# Designing a minibinder for a DUF1476 protein

The target is a DUF1476 domain-containing protein from Mesorhizobium soli.

Target sequence: MPNLDENTLRIVRRNILLGMWAAEKLGLVGESADAYSTDLGMRAFDYCDVASKIREDFNAAGVVESDEEIRRIMNESWLQASSGKRTGDARDGAMVQIVRNLVLK

Starting binder: SKDKEDKIIAAILSGSKYKYNKKLKEIFKFLIKALKNGSDISDKEVMKYFDILLDIAKNSKNEDDKKHAIILIMLFLLMNKNARDILIELLEKQ

The two are predicted to dock like this:
């Protein structure tokens, strides 16, 4: 099981914001746009290179955006994702072990 | 062409690894909304979602669903100060 760190929520938020931008460029609307950004958010848990996924999706859809632009939006999304108060701590070793034991059952 | 666009969109969505359980997807959407709005998550909401997440983590036959349920529990622990005590209480009932 991956260790959750204090940046994990920020990475999830960054990927969602980046995915909202990418969905717009792909011409996705409604449920399709929500599905795209949700999928990108969940990829934080799989250590996915989301910039590469967006590049592949843009190429498949014929969307003309440079890798530099994708990186710039990713960086802006990271900065925008810095808001939000963290009020708990999931890094407590005992709590992590309790949660891990649920998976082993 | 519209047909070409539909095939491209289908390929994009089908090539995704996103095949999460519907309950997990809805809980993640709730979390996303809270994060976007800077909203606190109440103890009542933690209790409600932990019941669902613990059931999936314990009983699902899909190992990816179990993994994602555990990750979502850990995210809620970061977002509510009482979530640790709530989790312990719920686990003691099992």
């Amino acid at each position: 099981m991956p260790n959750l760190d204090e940046n994990t929520l920020r990475i999830v938020r960054r990927n969602i914001l980046l995915g909202m931008w990418a969905a717009e460029k792909l011409g996705l609307v409604g449920e399709s746009a929500d599905a795209y950004s949700t999928d990108l958010g969940m990829r934080a848990f799989d250590y996915c290179d989301v910039a590469s996924k967006i590049r592949e999706d843009f190429n498949a859809a014929g969307v003309v955006e440079s890798d530099e632009e994708i990186r710039r939006i990713m960086n802006e999304s990271w900065l925008q994702a810095s808001s939000g108060k963290r009020t708990g701590d999931a890094r407590d070793g005992a709590m992590v072990q309790i949660v891990r034991n649920l998976v082993l059952k | 062409s519209k047909d070409k666009e539909d095939k491209i969109i289908a390929a994009i969505l089908s090539g995704s690894k996103y095949k999460y359980n519907k309950k997990l997807k809805e809980i993640f959407k709730f979390l996303i909304k809270a994060l976007k709005n800077g909203s606190d998550i109440s103890d009542k909401e933690v209790m409600k979602y932990f019941d669902i997440l613990l059931d999936i983590a314990k009983n699902s036959k899909n190992e990816d669903d179990k993994k994602h349920a555990i990750i979502l529990i850990m995210l809620f622990l970061l977002m509510n100060k009482n979530a640790r005590d709530i989790l312990i209480e719920l686990l003691e009932k099992q």

Every structure and outcome here is a prediction, with no binding measurements behind it.

## 1. What if the binder has methionine in place of Lys17 and leucine in place of Phe28?

Prediction: This variant comes out behind the starting design, which remains the current lead. Loop residue Lys17 only grazes the target, but Phe28, in helix 2, rests on target Val12, Thr38, Gly41 and Met42. Leucine may underfill that patch, though the variant cannot be placed reliably enough to tell.

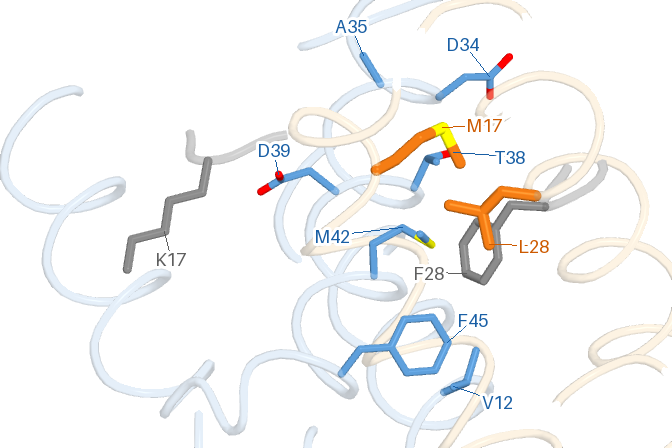
Leu28 and Met17 overlaid on the starting pose near target Val12, Asp39 and Met42, with old side chains gray, new ones orange and target residues blue. In every panel, a dashed line is a polar contact in that particular model; the text follows the consensus of the predictions, so the two can differ.

## 2. What about phenylalanine in place of Leu35 and glutamate in place of Ile70?

Prediction: The pair is expected to weaken binding. In the lead, Leu35 meets target Leu9 and Arg13, while Ile70, in helix 4, touches target Met1, Val99 and Val103. The new pose is uncertain, but a charge probably suits Ile70's greasy surroundings poorly.

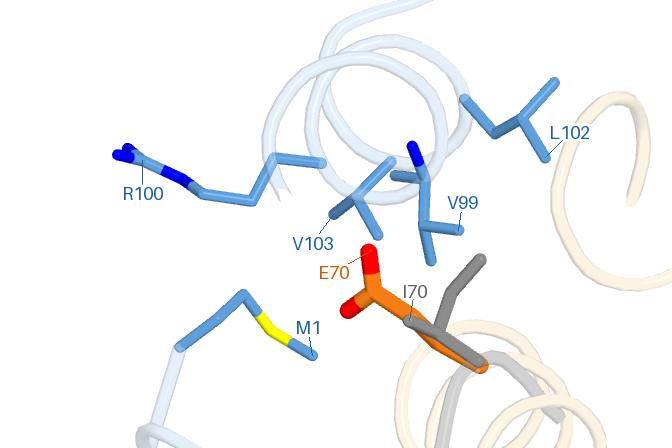
Glu70 overlaid on the starting pose near target Met1, Val99 and Val103.

## 3. How does the binder fare with valine in place of Phe28 and arginine in place of Lys36?

Prediction: It falls behind, with no dependable pose. Arginine keeps the charge of Lys36, which lies against target Met20. Valine removes much of Phe28's packing surface, making it the likelier, though unproven, cause.

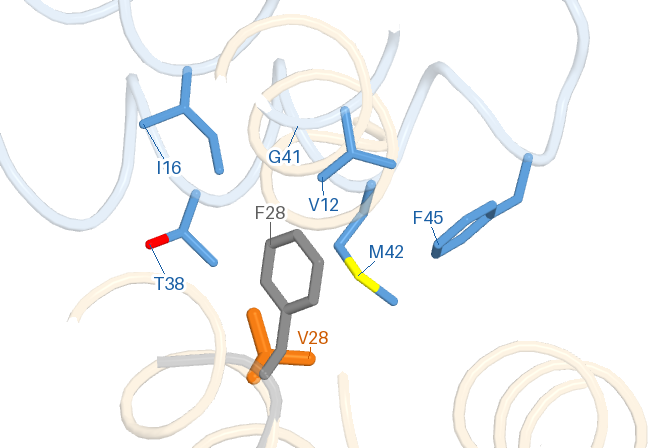
Valine at position 28, overlaid on the starting pose near target Val12 and Met42.

## 4. What comes of leucine in place of Lys66, methionine in place of Ile71, isoleucine in place of Lys81 and proline in place of Leu87?

Prediction: Binding is expected to weaken. Both lysines are peripheral, whereas Ile71 leans on target Phe45 and Leu87 on target Met95. Proline could disrupt the binder's helix 5, but four changes and an unresolved pose leave the cause open.

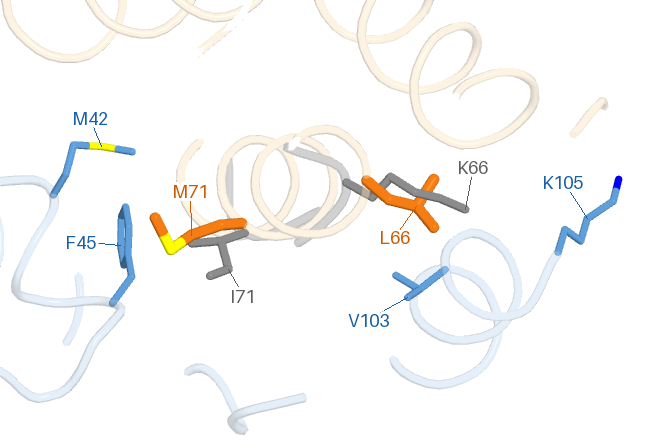
Met71 and Leu66 overlaid on the starting pose near target Phe45 and Val103.

## 5. What about leucine in place of Phe28, arginine in place of Lys67, isoleucine in place of Leu77 and alanine in place of Leu87?

Prediction: The variant trails the lead. There, Lys67 forms a salt bridge with target Asp46, and both leucines touch target Met95. No trustworthy pose emerges, though shrinking positions 28 and 87 plausibly costs hydrophobic contact at separate sites.

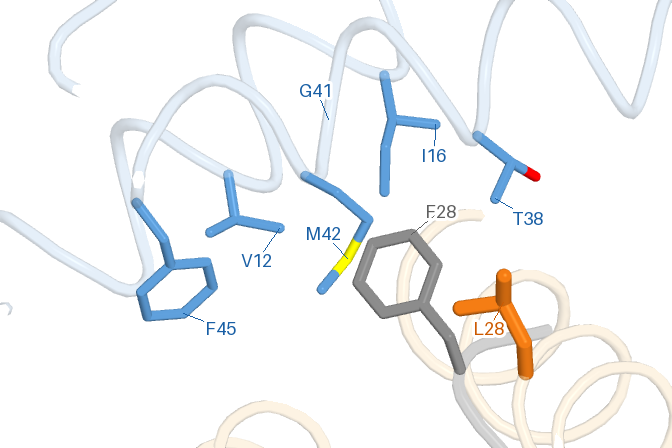
Leucine at position 28 near target Val12, Thr38 and Met42.

## 6. What happens with phenylalanine in place of Ile12 and histidine in place of Arg84?

Prediction: This pair comes out behind. The binder's Ile12, in helix 1, sits against target Asp57, and Arg84, in helix 5, against target Met95. Rigid rings may fit these spots poorly, but the modelled pose is too doubtful to confirm it.

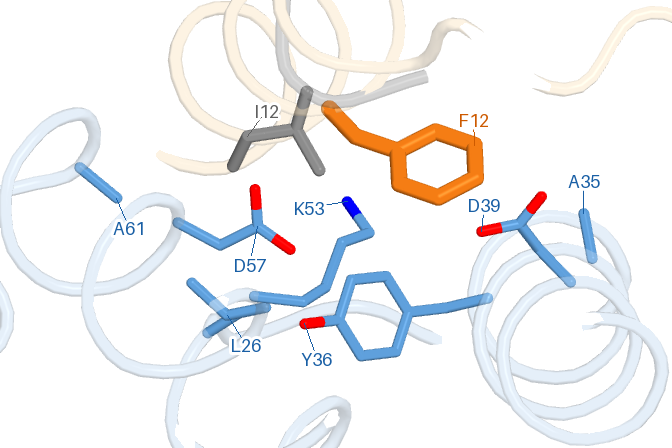
Phenylalanine at position 12 near target Leu26, Tyr36 and Asp57.

## 7. What about threonine in place of Ile9, arginine in place of Ala57, tyrosine in place of Leu75 and methionine in place of Leu78?

Prediction: These changes are expected to weaken binding, and the pose is unclear. Ala57 has no steady target contact. Ile9 touches target Leu28, and Leu75 and Leu78 both meet target Leu9. Threonine and tyrosine add hydroxyls at hydrophobic contacts, a possible penalty.

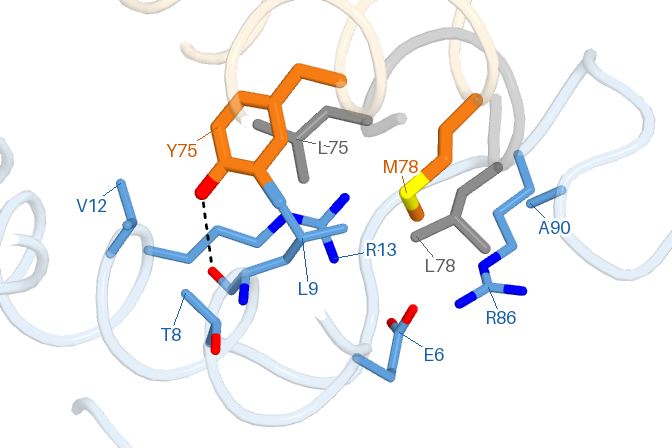
Met78 and Tyr75 near target Leu9, Arg86 and Ala90.

## 8. What follows from methionine in place of Leu35 and asparagine in place of Ile70?

Prediction: The variant lands behind, without a credible pose. Methionine keeps position 35 hydrophobic beside target Leu9 and Arg13. Asparagine, like glutamate earlier, puts a polar group where Ile70 meets the target's valines. That may matter, but both variants also alter Leu35.

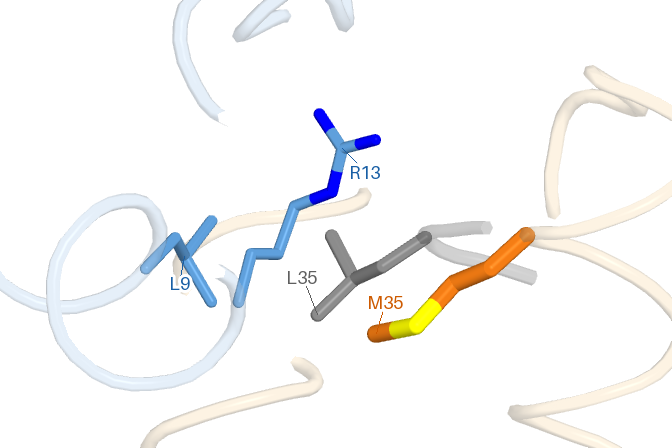
Met35 overlaid on the starting pose near target Leu9 and Arg13.

## 9. What does the binder do with valine in place of Ile8 and valine in place of Leu91?

Prediction: It finishes about level, so the lead is unchanged. Position 8 moves from target Ala61 to Leu26, while position 91 still touches target Leu102. The binder's Lys36 gains a salt bridge to target Asp34, but its Ile12 loses target Asp57. Both changed sites appear to tolerate smaller hydrophobic residues.

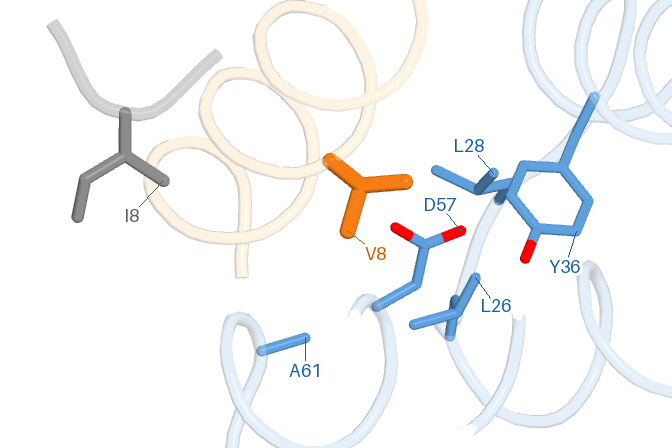
Val8 near target Leu26 and Ala61, with the old binder overlaid on the new pose.

## 10. What about lysine in place of Leu13, arginine in place of Lys66, isoleucine in place of Leu75 and lysine in place of Leu78?

Prediction: The variant comes out ahead and becomes the current lead, carrying all four changes forward. Positions 13 and 66 have little target contact before or after. Ile75 keeps target Phe45 but lets go of Leu9. Position 78 gives up its packing and its backbone hydrogen bonds to target Thr87 and Gly88, and now just brushes target Asp5, Glu6 and Arg86.

The pose shifts, and the binder gains hydrogen bonds from Glu5 to the backbone of target Val29 and from Tyr18 to target Asp46. Lysine may suit the nearby acidic residues, or the shift may matter more; no change can be credited alone.

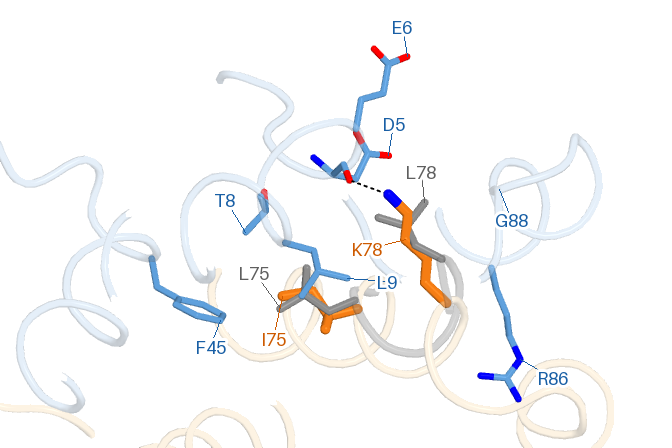
Lys78 and Ile75 near target Asp5, Glu6, Phe45 and Arg86.

## 11. What results from lysine in place of Glu5, arginine in place of Ala11, methionine in place of Ile32 and leucine in place of Met74?

Prediction: Binding is expected to weaken sharply, and the pose becomes unreliable. Lysine cannot accept Glu5's hydrogen bond from the target backbone, and arginine adds bulk beside target Ala60. The other changes may disturb Ile32's fit against target Ile16 and Met74's against target Leu4 and Val96.

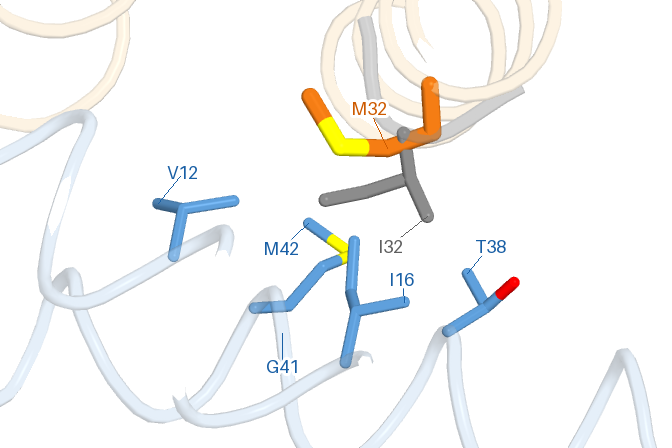
Methionine at position 32 near target Ile16, Thr38 and Gly41.

## 12. What about alanine in place of Glu5, phenylalanine in place of Tyr20, histidine in place of Phe28 and phenylalanine in place of Leu77?

Prediction: This variant falls far behind. Leu77 is marginal in the lead, but the changes remove Glu5's carboxylate and the hydroxyl of Tyr20, which hydrogen-bonds to target Asp46 and the Met42 backbone. Histidine also brings polarity to Phe28's contact with target Met42 and Phe45. With no firm pose, any of these could contribute.

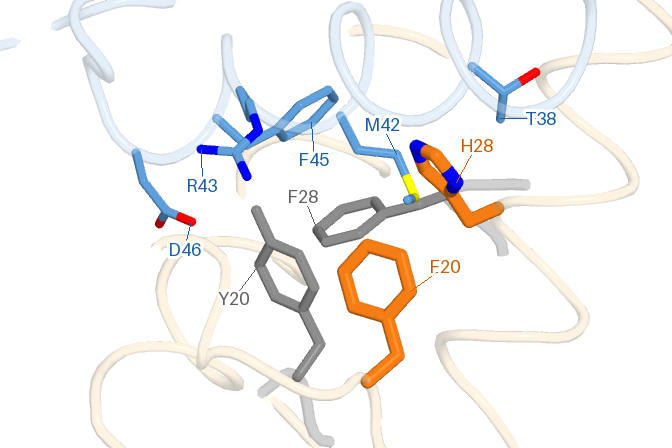
His28 and Phe20 overlaid on the lead's pose near target Met42, Phe45 and Asp46.

## 13. What happens with tryptophan in place of Tyr18 and aspartate in place of Leu35?

Prediction: The pair is expected to strengthen binding greatly, and both changes enter the current lead. Loop residue 18 trades its hydrogen bond to target Asp46 for broader packing across target Arg43, Asp46 and Cys48. Position 35 leaves target Leu9, Val12 and Ile16 to form salt bridges with target Arg13 and Arg86.

A negative charge plausibly serves those arginines better than the leucine, phenylalanine or methionine seen earlier, although tryptophan's share cannot be separated. Meanwhile the binder's Phe28 regains target Val12 and Thr38, and Tyr20 loses its hydrogen bonds, suggesting they are dispensable.

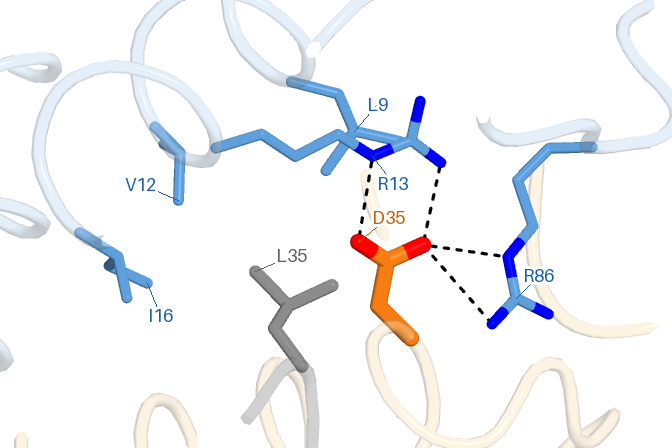
Aspartate at position 35 near target Leu9, Arg13 and Arg86.

## 14. What about glutamine in place of Glu5 and glycine in place of Ala11?

Prediction: The result is roughly a tie, and neither change is kept. Gln5 loses the packing on target Leu28 and the hydrogen bond to Val29, only skimming target Leu26 and Gly27. Gly11 no longer reaches target Ala60. These contacts seem to contribute little, so losing Glu5 probably does not explain the setbacks in variants 11 and 12.

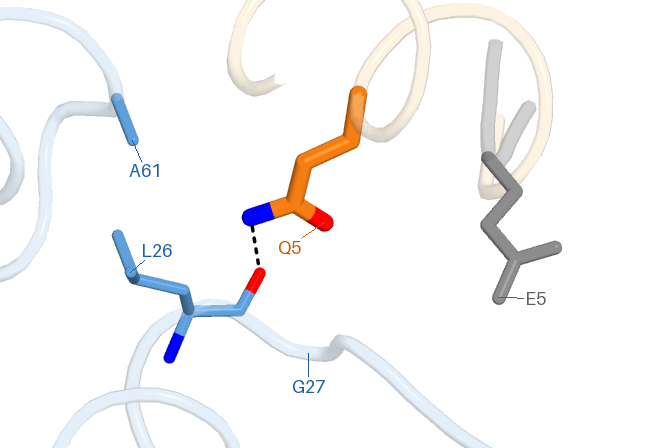
Gln5 near target Leu26 and Gly27, with the old binder overlaid on the new pose.

## 15. What comes of histidine in place of Ile12, asparagine in place of Phe28, leucine in place of Lys29 and tyrosine in place of Ile71?

Prediction: The variant drops far behind, with no convincing pose. In the lead, Ile12 meets target Leu26, Tyr36 and Asp57, Lys29 touches target Thr38, and both Phe28 and Ile71 press on target Phe45. Adding polar groups at several hydrophobic contacts is a likely cost, and tyrosine may also crowd its site.

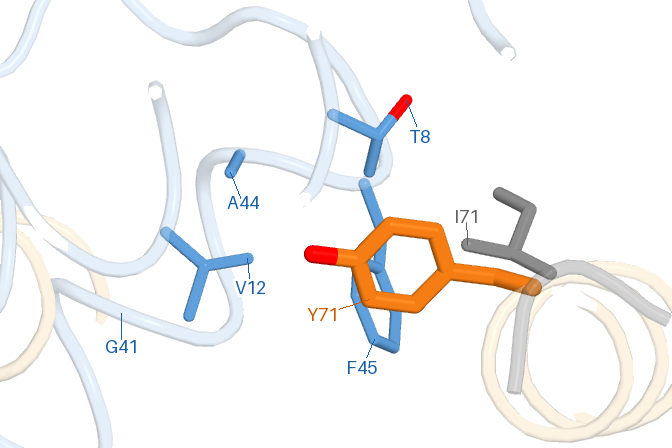
Tyr71 overlaid on the lead's pose near target Val12, Gly41 and Phe45.

## 16. What about threonine in place of Ile12, tryptophan in place of Ile32, glutamate in place of Gly38 and tyrosine in place of His68?

Prediction: This variant comes out behind and is not kept. Thr12 loses target Leu26 but gains a backbone hydrogen bond to target Lys53. Trp32 adds target Arg13 to its Ile16 contact, Glu38 touches target Lys85, and Tyr68 preserves histidine's contacts with target Phe45 and Asp46. The contacts offer no clear explanation, though lost hydrophobic packing at position 12 may contribute.

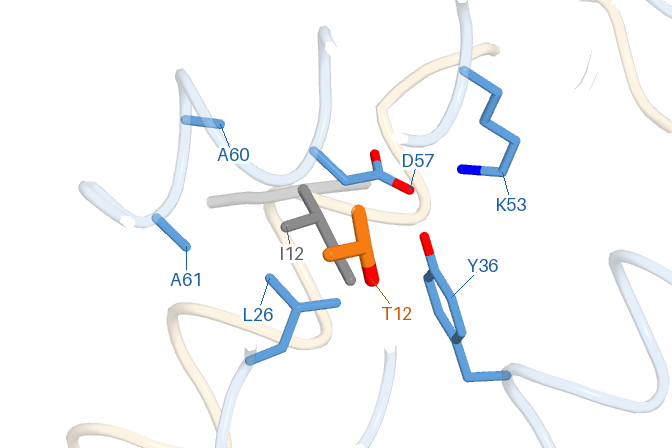
Threonine at position 12 near target Leu26, Tyr36, Lys53 and Asp57.

## Which design finishes on top?

Variant 13, which includes the changes from variant 10, is the best design and comes out far ahead of the start in the prediction.

Final binder: SKDKEDKIIAAIKSGSKWKYNKKLKEIFKFLIKADKNGSDISDKEVMKYFDILLDIAKNSKNEDDRKHAIILIMIFLKMNKNARDILIELLEKQ

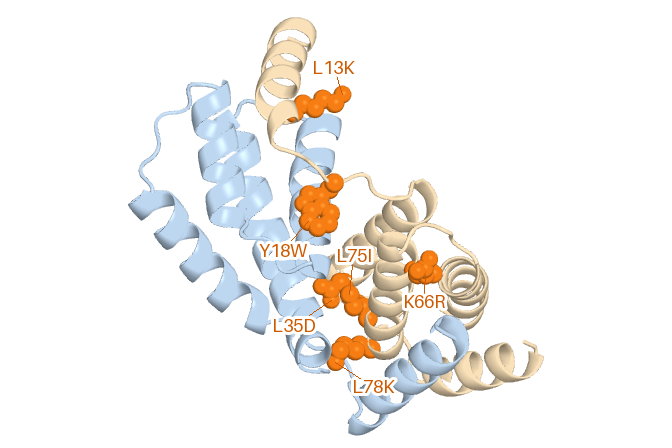
The final complex, with the target pale blue, the binder pale orange and side chains that differ from the start as orange spheres.

## What does this target want from a binder?

The predictions favor a hydrophobic core, with the binder's Phe28 spanning target Val12, Met42 and Phe45, and its Ile71, Leu72 and Ile75 gathered on Phe45. Further out, they favor nonpolar packing from binder Ile12 on target Leu26 and Tyr36, and from binder Leu87 on target Met95 and Val99.

Around this core, the best model pairs opposite charges: binder Asp35 with target Arg13 and Arg86, binder Asp40 with Arg86, binder Lys67 with target Asp46, and binder Arg84 with target Asp89 and Asp92. It also has a broad aromatic ring at binder position 18 and lysine at 78.

Binder positions 5, 8, 11 and 91 appear to tolerate modest changes. The predictions argue against shrinking Phe28, putting polar groups at 12, 28 or 70, or placing proline in helix 5. Every variant combines several changes, so these preferences remain inferences.